# Side-chain replacements in an antibody Fv against a LuxR family transcriptional regulator

The site on this LuxR family transcriptional regulator posed a mixed chemical problem. Prolines and aromatic rings offered nonpolar surface, but they lay among acidic and basic groups that are costly to bury without partners.

Target sequence: MKALFAALLIAGVMHNAPALARTSSASPLIGRWTVDVSRLPMPPEARPKSATIAFADAGEGKWTTHVDIVDAGGGESHAVGTTALDGTAAPVQGSPEADTVALKSPAPNVLVMALAREGVPASTRVYAVAADGKSLVETAVYFGDNGLPIMRTHYFTRVR

Starting Fv: VH: EVQLVESGAEVKKPGSSVKVSCKASGGDILKYAFSWVRQAPGQGLEWMGGIFPSAFILNYAQKFQGRVTITADRSTSTVYMELSGLRSEDTAVYYCARDDQPGPRRRLALWGRGTLVTVSS VL: QSVLTQPPSASGTPGQRVTISCSGSSSNTARLNIYWYQQLPGTAPKLLIYRNNKRPSGVPDRFSGSKSGTSASLAISGLRSEDEADYYCATTDGPDDDLVFGGGTKLTVL

The predicted pose of the binder on its target:
């Protein structure tokens, strides 16, 4: 009775809910996020009509990032880059700000993005997903010519 | 060769608004920080504000907060400045200017010729 | 409020060295880079000096900038009649990196 119960209990416990969670889980950053334009530090007429960022698993430890912006006048910008999460620099296409991107994920809900153009640093952006998986905060950092940091915060909600 | 060309001179009545355009040749305007600077007759330079659209950066000098609006239109390569509630003290030459390097820096390496806005009753 | 104070005028004769001062009103000004703009009569301003002491391409080396603490200077050696202009110092400051001009100095060449 004890040995049979212990064997059944071990088999039942070894049904491995953690293994099922691992096979179904993805980074909480993966998906598509739209910025809350009403919270941008701009008057309404200067704000973009929309801006989205999407992170997708591209396989082999790489992510593809898409940034799509429709400006106040209806002009469109579509940027894309694919790189590993280990800080490896890679090209970005279609960005007015940058031609180079690197990514690191120091925690499951945090992504650090470094951007550069023609060998010169552009901005650094930190993305953090809230515990509910529905809110994303971007902190963007630039340096002015005086070497003083300039910081901005942008608020996104999950589209899917 | 990059040039910044402001719209033509205007005469406006007190209490009205003016919108000055700055058409940029050469390159994507979203790469550069643009500024608006004005100069009243016989007076010094005043920075009114600046925009760097690719990073959603837009700042106005405190003196003009609430009256000035700066926008950019990539499709026409044009930056705009609109000043509302015009007074005679707003009579000035209005300049657009930008950095010669991409980025958010407010180093004004390139200037337009300026445009005169006259506010008279 | 202006953060940068300049003398309203300066003068010199051809061949002389003249200096134009620019004084910051905030202790934080010691950490800020100073720029100089030249405005010839009837023209738009031109960037003359950036980052305290650097010249853009095409600016003669007889124009030089320096900075010590909260004070900066523009020096013009070998003064020429075409140097007669208004000169503005400038910086960027604060969390929004706002641009601030000095009041300007009218340089007369006698």
């Amino acid at each position: 009775m004890k040995a049979l119960f212990a064997a059944l209990l071990i088999a039942g416990v070894m049904h491995n809910a953690p293994a099922l969670a691992r096979t179904s889980s993805a980074s909480p950053l993966i998906g598509r996020w739209t910025v809350d334009v009403s919270r941008l530090p701009m008057p309404p007429e200067a704000r973009p009509k929309s801006a989205t960022i999407a992170f997708a698993d591209a396989g082999e430890g790489k992510w593809t990032t898409h940034v799509d912006i429709v400006d106040a006048g209806g002009g469109e910008s579509h940027a894309v880059g694919t790189t590993a999460l280990d800080g490896t620099a890679a090209p970005v296409q279609g960005s007015p700000e940058a031609d180079t991107v690197a990514l690191k994920s120091p925690a499951p809900n945090v992504l650090v993005m470094a951007l550069a153009r023609e060998g010169v640093p552009a901005s650094t952006r930190v993305y953090a997903v809230a515990a509910d998986g529905k809110s994303l905060v971007e902190t963007a950092v630039y340096f002015g010519d005086n070497g003083l940091p300039i910081m901005r915060t942008h608020y996104f909600t999950r589209v899917r | 060769e990059v040039q910044l060309v402001e719209s033509g001179a205007e005469v406006k009545k007190p209490g009205s608004s003016v919108k000055v355009s700055c058409k940029a040749s050469g390159g994507d305007i979203l790469k550069y920080a643009f500024s608006w600077v004005r100069q009243a007759p016989g007076q010094g330079l005043e920075w009114m504000g600046g925009i760097f659209p690719s990073a959603f950066i837009l700042n106005y000098a405190q003196k003009f907060q609430g009256r000035v609006t700066i926008t950019a239109d990539r499709s026409t390569s044009t930056v705009y400045m609109e000043l509302s509630g015009l007074r005679s003290e707003d009579t000035a030459v209005y300049y657009c200017a930008r950095d010669d390097q991409p980025g958010p820096r407010r180093r004004l390496a390139l200037w337009g010729r300026g445009t005169l806005v006259t506010v008279s009753s | 409020q202006s953060v940068l104070t300049q003398p309203p005028s300066a003068s010199g004769t051809p061949g002389q060295r003249v200096t134009i001062s620019c004084s910051g009103s905030s202790s934080n000004t010691a950490r800020l880079n100073i720029y100089w703009y030249q405005q010839l009569p009837g023209t738009a301003p031109k960037l003359l000096i950036y980052r305290n002491n650097k010249r853009p391409s095409g600016v003669p080396d007889r124009f030089s900038g320096s900075k010590s603490g909260t004070s900066a200077s523009l020096a013009i050696s070998g003064l020429r009649s075409e140097d007669e202009a208004d000169y503005y110092c400038a910086t960027t400051d604060g969390p929004d990196d706002d641009l601030v001009f000095g009041g300007g100095t009218k340089l007369t060449v006698l």

Nothing was measured: both the structures and the outcomes came from computation. Residues are numbered sequentially along each chain, with binder residues marked VH or VL and target residues left without a prefix. Each round was compared with the best design so far, called the reference.

## Round 1

VH Asp99→Ser/VH Ala109→Ser altered two CDR-H3 residues that had no steady target contact. The modelled interface improved, and the pair entered the reference. Neither serine engaged the target, although VH Phe56 gained packing on Met42 and VH Arg105 lost its salt bridge to Asp145. An indirect effect on loop conformation was plausible, but neither replacement could be credited alone.

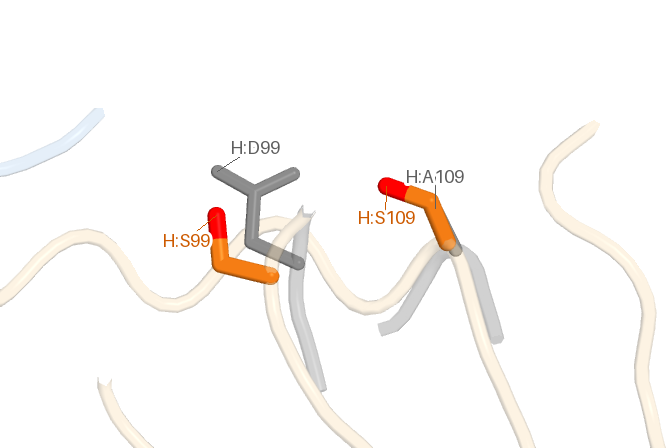
VH Asp99→Ser/VH Ala109→Ser is shown with no target residue close enough to draw; in close-ups, old side chains are gray, new ones orange and target residues blue. Each close-up shows one of several predicted models, with close polar atoms joined by dashes; the text follows the consensus of the predictions, so the two can differ.

## Round 2

VH Arg106→Phe/VL Thr92→Gly changed CDR-H3 and CDR-L3 residues whose backbones hydrogen-bonded to Asp145 and Asn146, respectively. Predicted affinity decreased sharply, and the pair was discarded. The Fv could not be placed reliably on the target. Either replacement might have disturbed the loops holding these adjacent target residues.

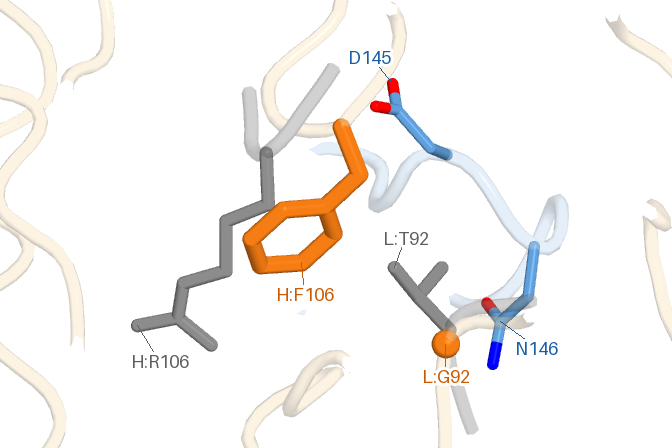
VH Arg106→Phe/VL Thr92→Gly is shown with Asp145 and Asn146.

## Round 3

VL Thr92→Asp put an acid at the position whose backbone bonded to Asn146. Predicted affinity was essentially unchanged, so the threonine stayed. The aspartate only grazed Asn146, and VL Asn33 lost its backbone bond to that residue. New contacts, including a salt bridge from VH Arg107 to Asp145, may have compensated.

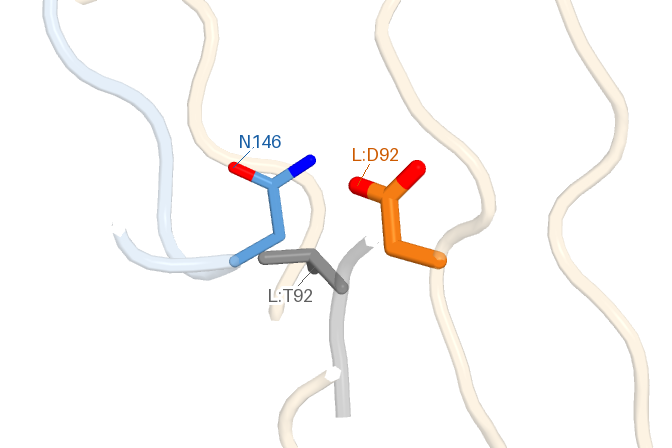
VL Thr92→Asp is shown with Asn146.

## Round 4

VH Leu30→Val shortened a CDR-H1 side chain resting on Pro96. The modelled interface held steady, and the reference stood. Valine still packed on the proline, suggesting that either aliphatic side chain could cover this ring.

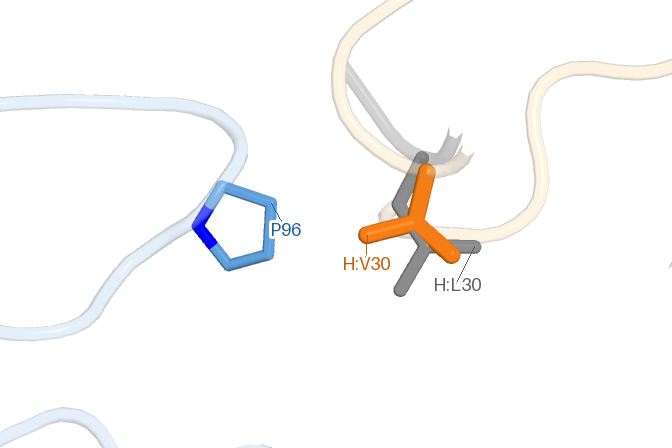
VH Leu30→Val is shown with Pro96.

## Round 5

VL Arg51→Tyr replaced a CDR-L2 residue that by then only brushed Asp145. There was no appreciable change in predicted affinity, and arginine was retained. Tyrosine packed on Asp145 and hydrogen-bonded to it, perhaps adding little because the acid already had several partners.

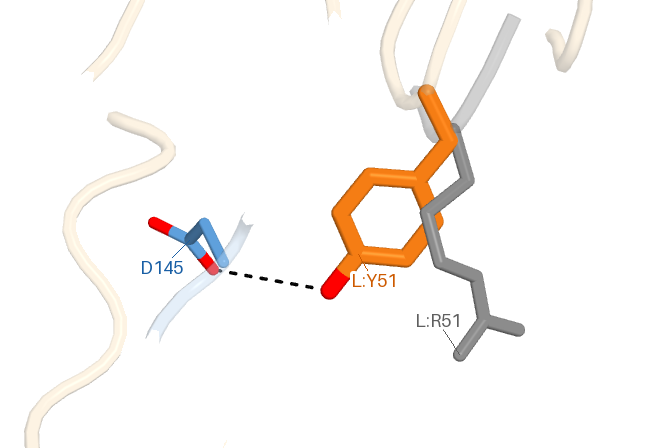
VL Arg51→Tyr is shown with Asp145.

## Round 6

VH Gln101→Leu changed a CDR-H3 residue lacking persistent target contact. The modelled interface improved greatly, and this design became the reference. Leucine itself made only marginal contact with Arg117 and Asp145. However, the VH Lys31 backbone gained a hydrogen bond to Arg117, and framework VH Arg74 engaged Asp71 and Ser77. The nonpolar side chain may have settled CDR-H3 in a way that helped other residues reach the target.

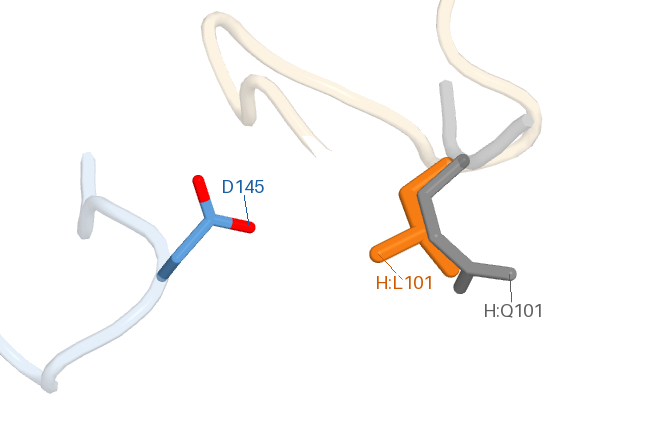
VH Gln101→Leu is shown with Asp145.

## Round 7

VL Leu32→Trp enlarged a CDR-L1 side chain that packed on Asn146. Predicted affinity decreased, so leucine was kept. Tryptophan scarcely reached Asn146, while VL Asn33 lost a hydrogen bond to it and VL Asp97 left Leu148. The indole probably fitted poorly beside this target loop.

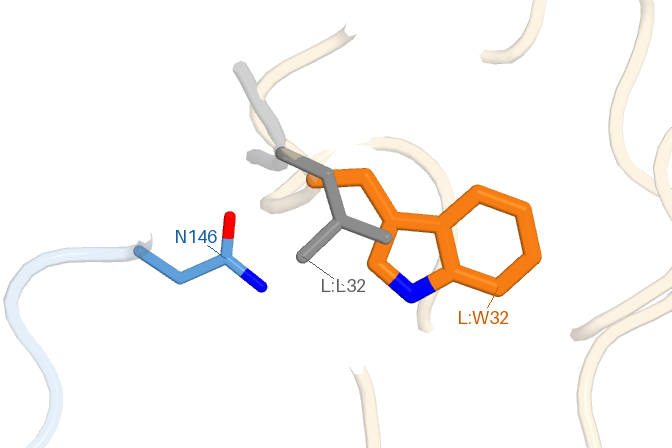
VL Leu32→Trp is shown with Asn146.

## Round 8

VH Pro102→Glu introduced a charge where CDR-H3 lay against Arg117, Val120 and Ala122. The modelled interface deteriorated severely, and the replacement was dropped. Glutamate formed a salt bridge with Arg117 but gave up the other two contacts, and the hydrogen bonds from VH Lys31 to Arg117 and VH Arg105 to Pro121 disappeared. The ion pair apparently could not replace proline's nonpolar packing and backbone restraint.

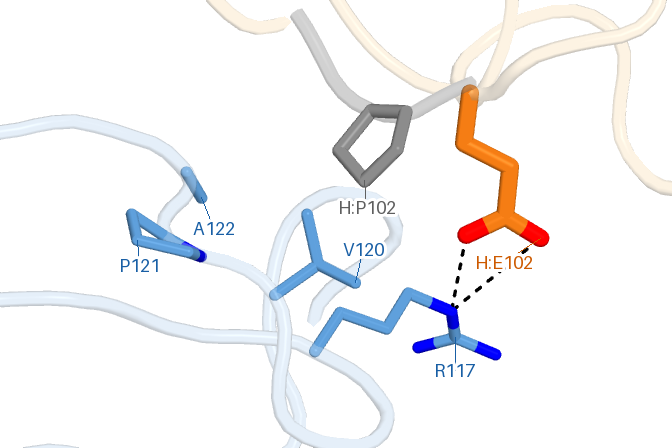
VH Pro102→Glu is shown with Arg117, Val120, Pro121 and Ala122.

## Round 9

VL Asp96→Asn neutralized a CDR-L3 residue that had paired with Arg152 in the starting design but had no steady contact in the reference. A large increase in predicted affinity followed, and the replacement was carried forward.

Asparagine also stayed clear of the target, but the pose shifted. VH Phe56 moved from Leu40 and Pro48 onto Pro43, VH Pro104 gained Phe143, and VH Arg74 formed a salt bridge with Asp71. Removing an unpaired charge may have favored this arrangement, although no contact at the replaced position explained it.

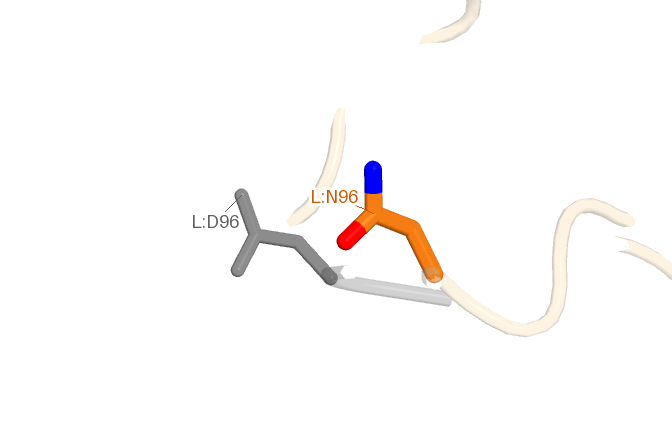
VL Asp96→Asn is shown with no target residue close enough to draw.

## Round 10

VH Asp28→Trp placed a large ring at a CDR-H1 position that just reached Pro96. Predicted affinity decreased steeply, and the reference was unchanged. Tryptophan packed on Gly94 and Pro96, but the Fv moved, returning VH Phe56 to Leu40 and Pro48 and separating VH Pro104 from Phe143. The local gain seemed to come at the expense of the overall fit.

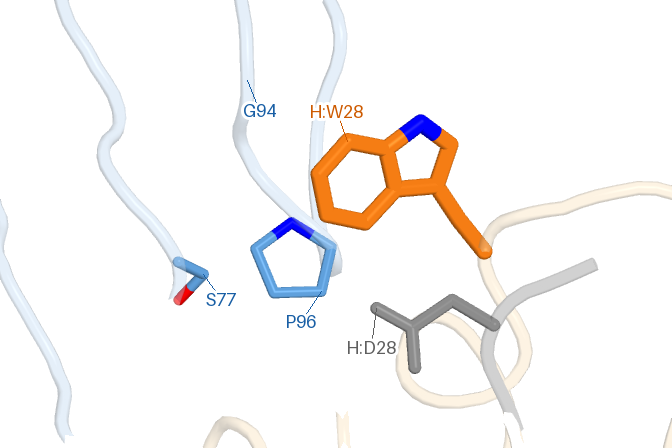
VH Asp28→Trp is shown with Ser77, Gly94 and Pro96.

## Round 11

VH Arg105→Ser/VH Arg106→Tyr removed two CDR-H3 charges. The first arginine had bonded to the Pro121 backbone and packed on Phe143, Gly144 and Asp145, while the second bonded to Asp145 through its own backbone. The modelled interface deteriorated markedly, and both arginines were retained. Serine made only a hydrogen bond to Asp145, tyrosine hardly touched it, and the pose shifted. Lost reach and lost charge were both plausible causes, which this pair could not separate.

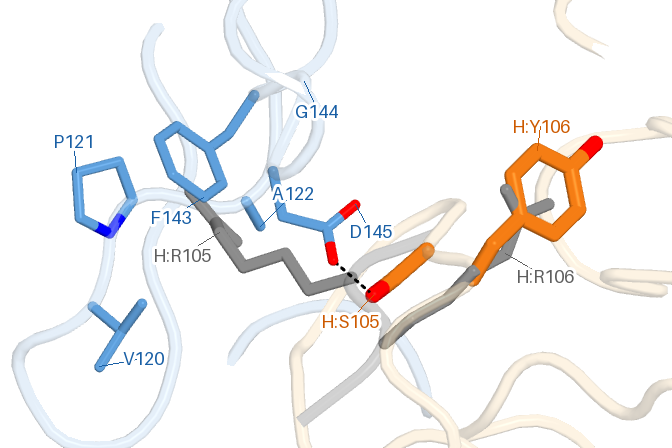
VH Arg105→Ser/VH Arg106→Tyr is shown with Val120, Pro121, Ala122, Phe143, Gly144 and Asp145.

## Round 12

VH Lys31→Arg exchanged basic residues at a CDR-H1 position that packed on Pro96 and Arg117 and bonded to the latter through its backbone. Predicted affinity stayed level, and lysine remained. Arginine preserved these contacts while bringing its charge close to Arg117. Both long side chains probably served mainly as packing surfaces.

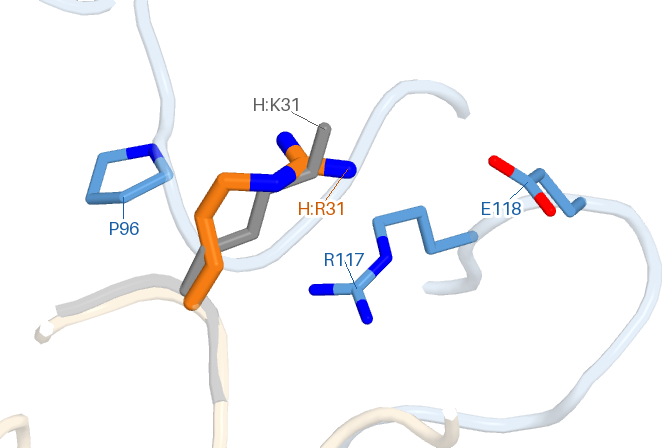
VH Lys31→Arg is shown with Pro96, Arg117 and Glu118.

## Round 13

VH Arg106→Tyr was tested alone, at the position whose backbone bonded to Asp145. Predicted affinity decreased substantially, and the variant was set aside. The backbone bond survived, yet the pose shifted, VH Phe56 left Pro43 and VH Arg74 lost its bonds to Asp71 and Ser77. Arginine may therefore have supported the loop shape or supplied useful charge near Asp145. This replacement alone could account for a large loss like that in round 11.

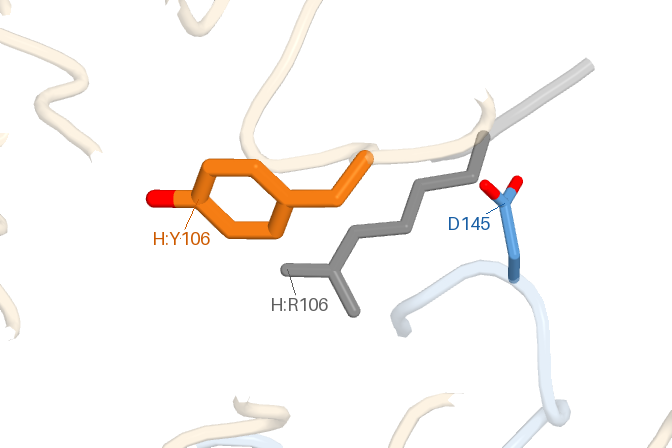
VH Arg106→Tyr is shown with Asp145.

## Round 14

VL Leu32→Arg put a charge in the side chain lying against Asn146. The modelled interface deteriorated considerably, so leucine again stayed. Arginine still packed on Asn146, but VL Thr92 lost its backbone bond to that residue and its packing on Asp145. Together with round 7, this suggested that larger side chains here disturbed neighboring hydrogen bonds.

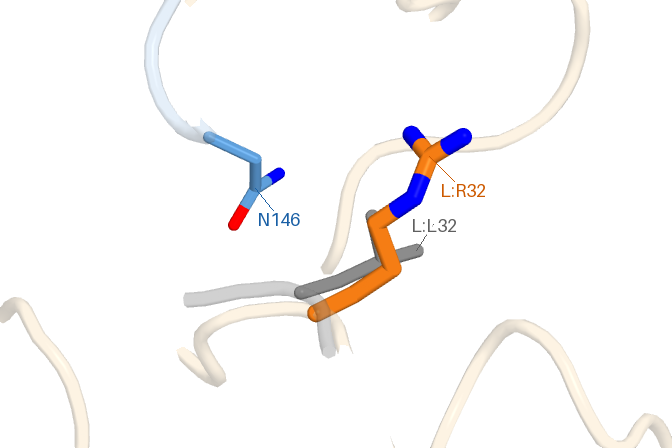
VL Leu32→Arg is shown with Asn146.

## Round 15

VH Asp28→Ser/VH Ile57→Gln altered a marginal contact with Pro96 and a CDR-H2 residue packed on Tyr142. The result was a large decrease in predicted affinity, and neither replacement was adopted. Serine had no steady contact, glutamine merely skimmed Tyr142, Ile150 and Arg152, and VH Phe56 left Met42 and Pro43 as the pose shifted. Lost nonpolar cover on Tyr142 was a plausible cause, but removal of VH Asp28, also costly in round 10, may have contributed.

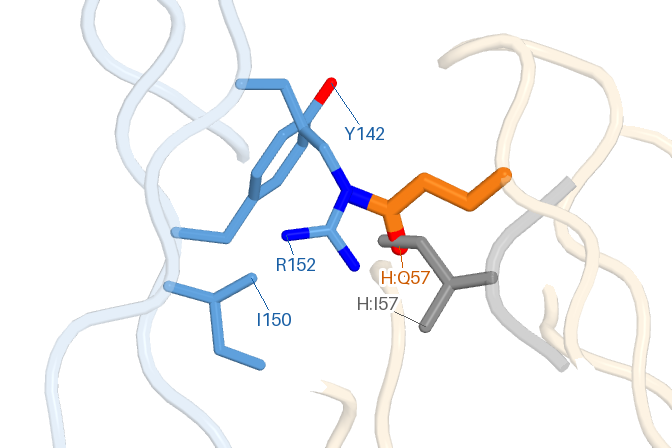
VH Ile57→Gln is shown with Tyr142, Ile150 and Arg152.

## Round 16

VH Arg106→Ala/VH Arg107→Lys changed the CDR-H3 residue bonded to Asp145 through its backbone and a neighbor in slight contact with the same acid. Predicted affinity decreased drastically, and the reference was kept. No dependable binding pose emerged. The outcome matched every other loss of VH Arg106, although a contribution from the lysine could not be excluded.

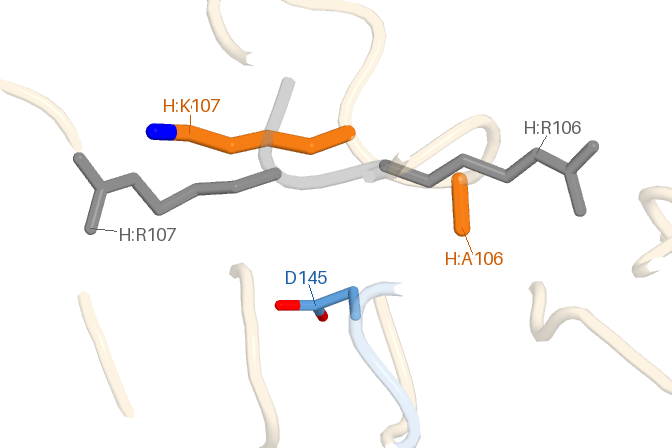
VH Arg106→Ala/VH Arg107→Lys is shown with Asp145.

## The final design and what the predictions favor

The best design came from round 9 and carried VH Asp99→Ser/VH Gln101→Leu/VH Ala109→Ser/VL Asp96→Asn. Its interface was modelled with confidence, and its predicted affinity far exceeded that of the starting Fv.

Final Fv: VH: EVQLVESGAEVKKPGSSVKVSCKASGGDILKYAFSWVRQAPGQGLEWMGGIFPSAFILNYAQKFQGRVTITADRSTSTVYMELSGLRSEDTAVYYCARSDLPGPRRRLSLWGRGTLVTVSS VL: QSVLTQPPSASGTPGQRVTISCSGSSSNTARLNIYWYQQLPGTAPKLLIYRNNKRPSGVPDRFSGSKSGTSASLAISGLRSEDEADYYCATTDGPNDDLVFGGGTKLTVL

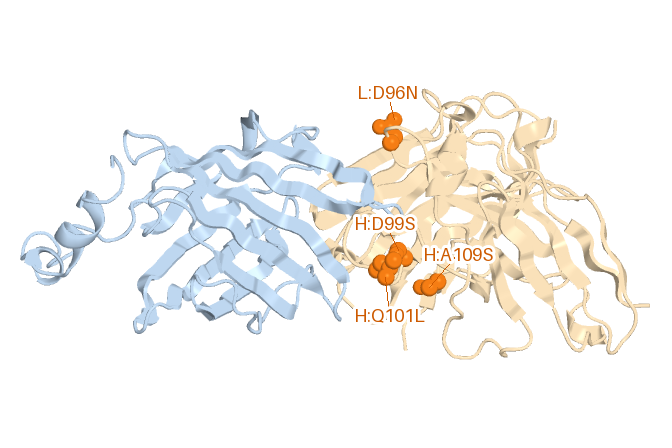
The final complex is shown with the target pale blue, the binder pale orange and side chains that differ from the start as orange spheres.

The predictions favored a network of hydrogen bonds around Asp145 and Asn146, supplied by VL Asn33, VL Tyr35, VL Thr92 and the backbone of VH Arg106. Arginine was preferred at VH 106, and a moderately sized aliphatic side chain at VL 32. VH Arg105 spanned Pro121 and Phe143 to Asp145, although it was never replaced alone.

Nonpolar packing carried much of the remainder: VH Pro102 on Arg117, Val120 and Ala122; VH Phe52, VH Ile57 and VH Pro104 on Tyr142; and VH Phe56 on Met42, Pro43 and Ala46. VH Arg74 added a salt bridge to Asp71. VH 30 accepted leucine or valine, and VH 31 lysine or arginine.

The gains came from positions with little or no direct contact, favoring leucine at VH 101, neutral asparagine at VL 96 and the serine pair at VH 99 and VH 109. The predictions argued against bulk at VH 28 or VL 32, removal of VH Arg106, and trading the packing of VH Pro102 for a salt bridge.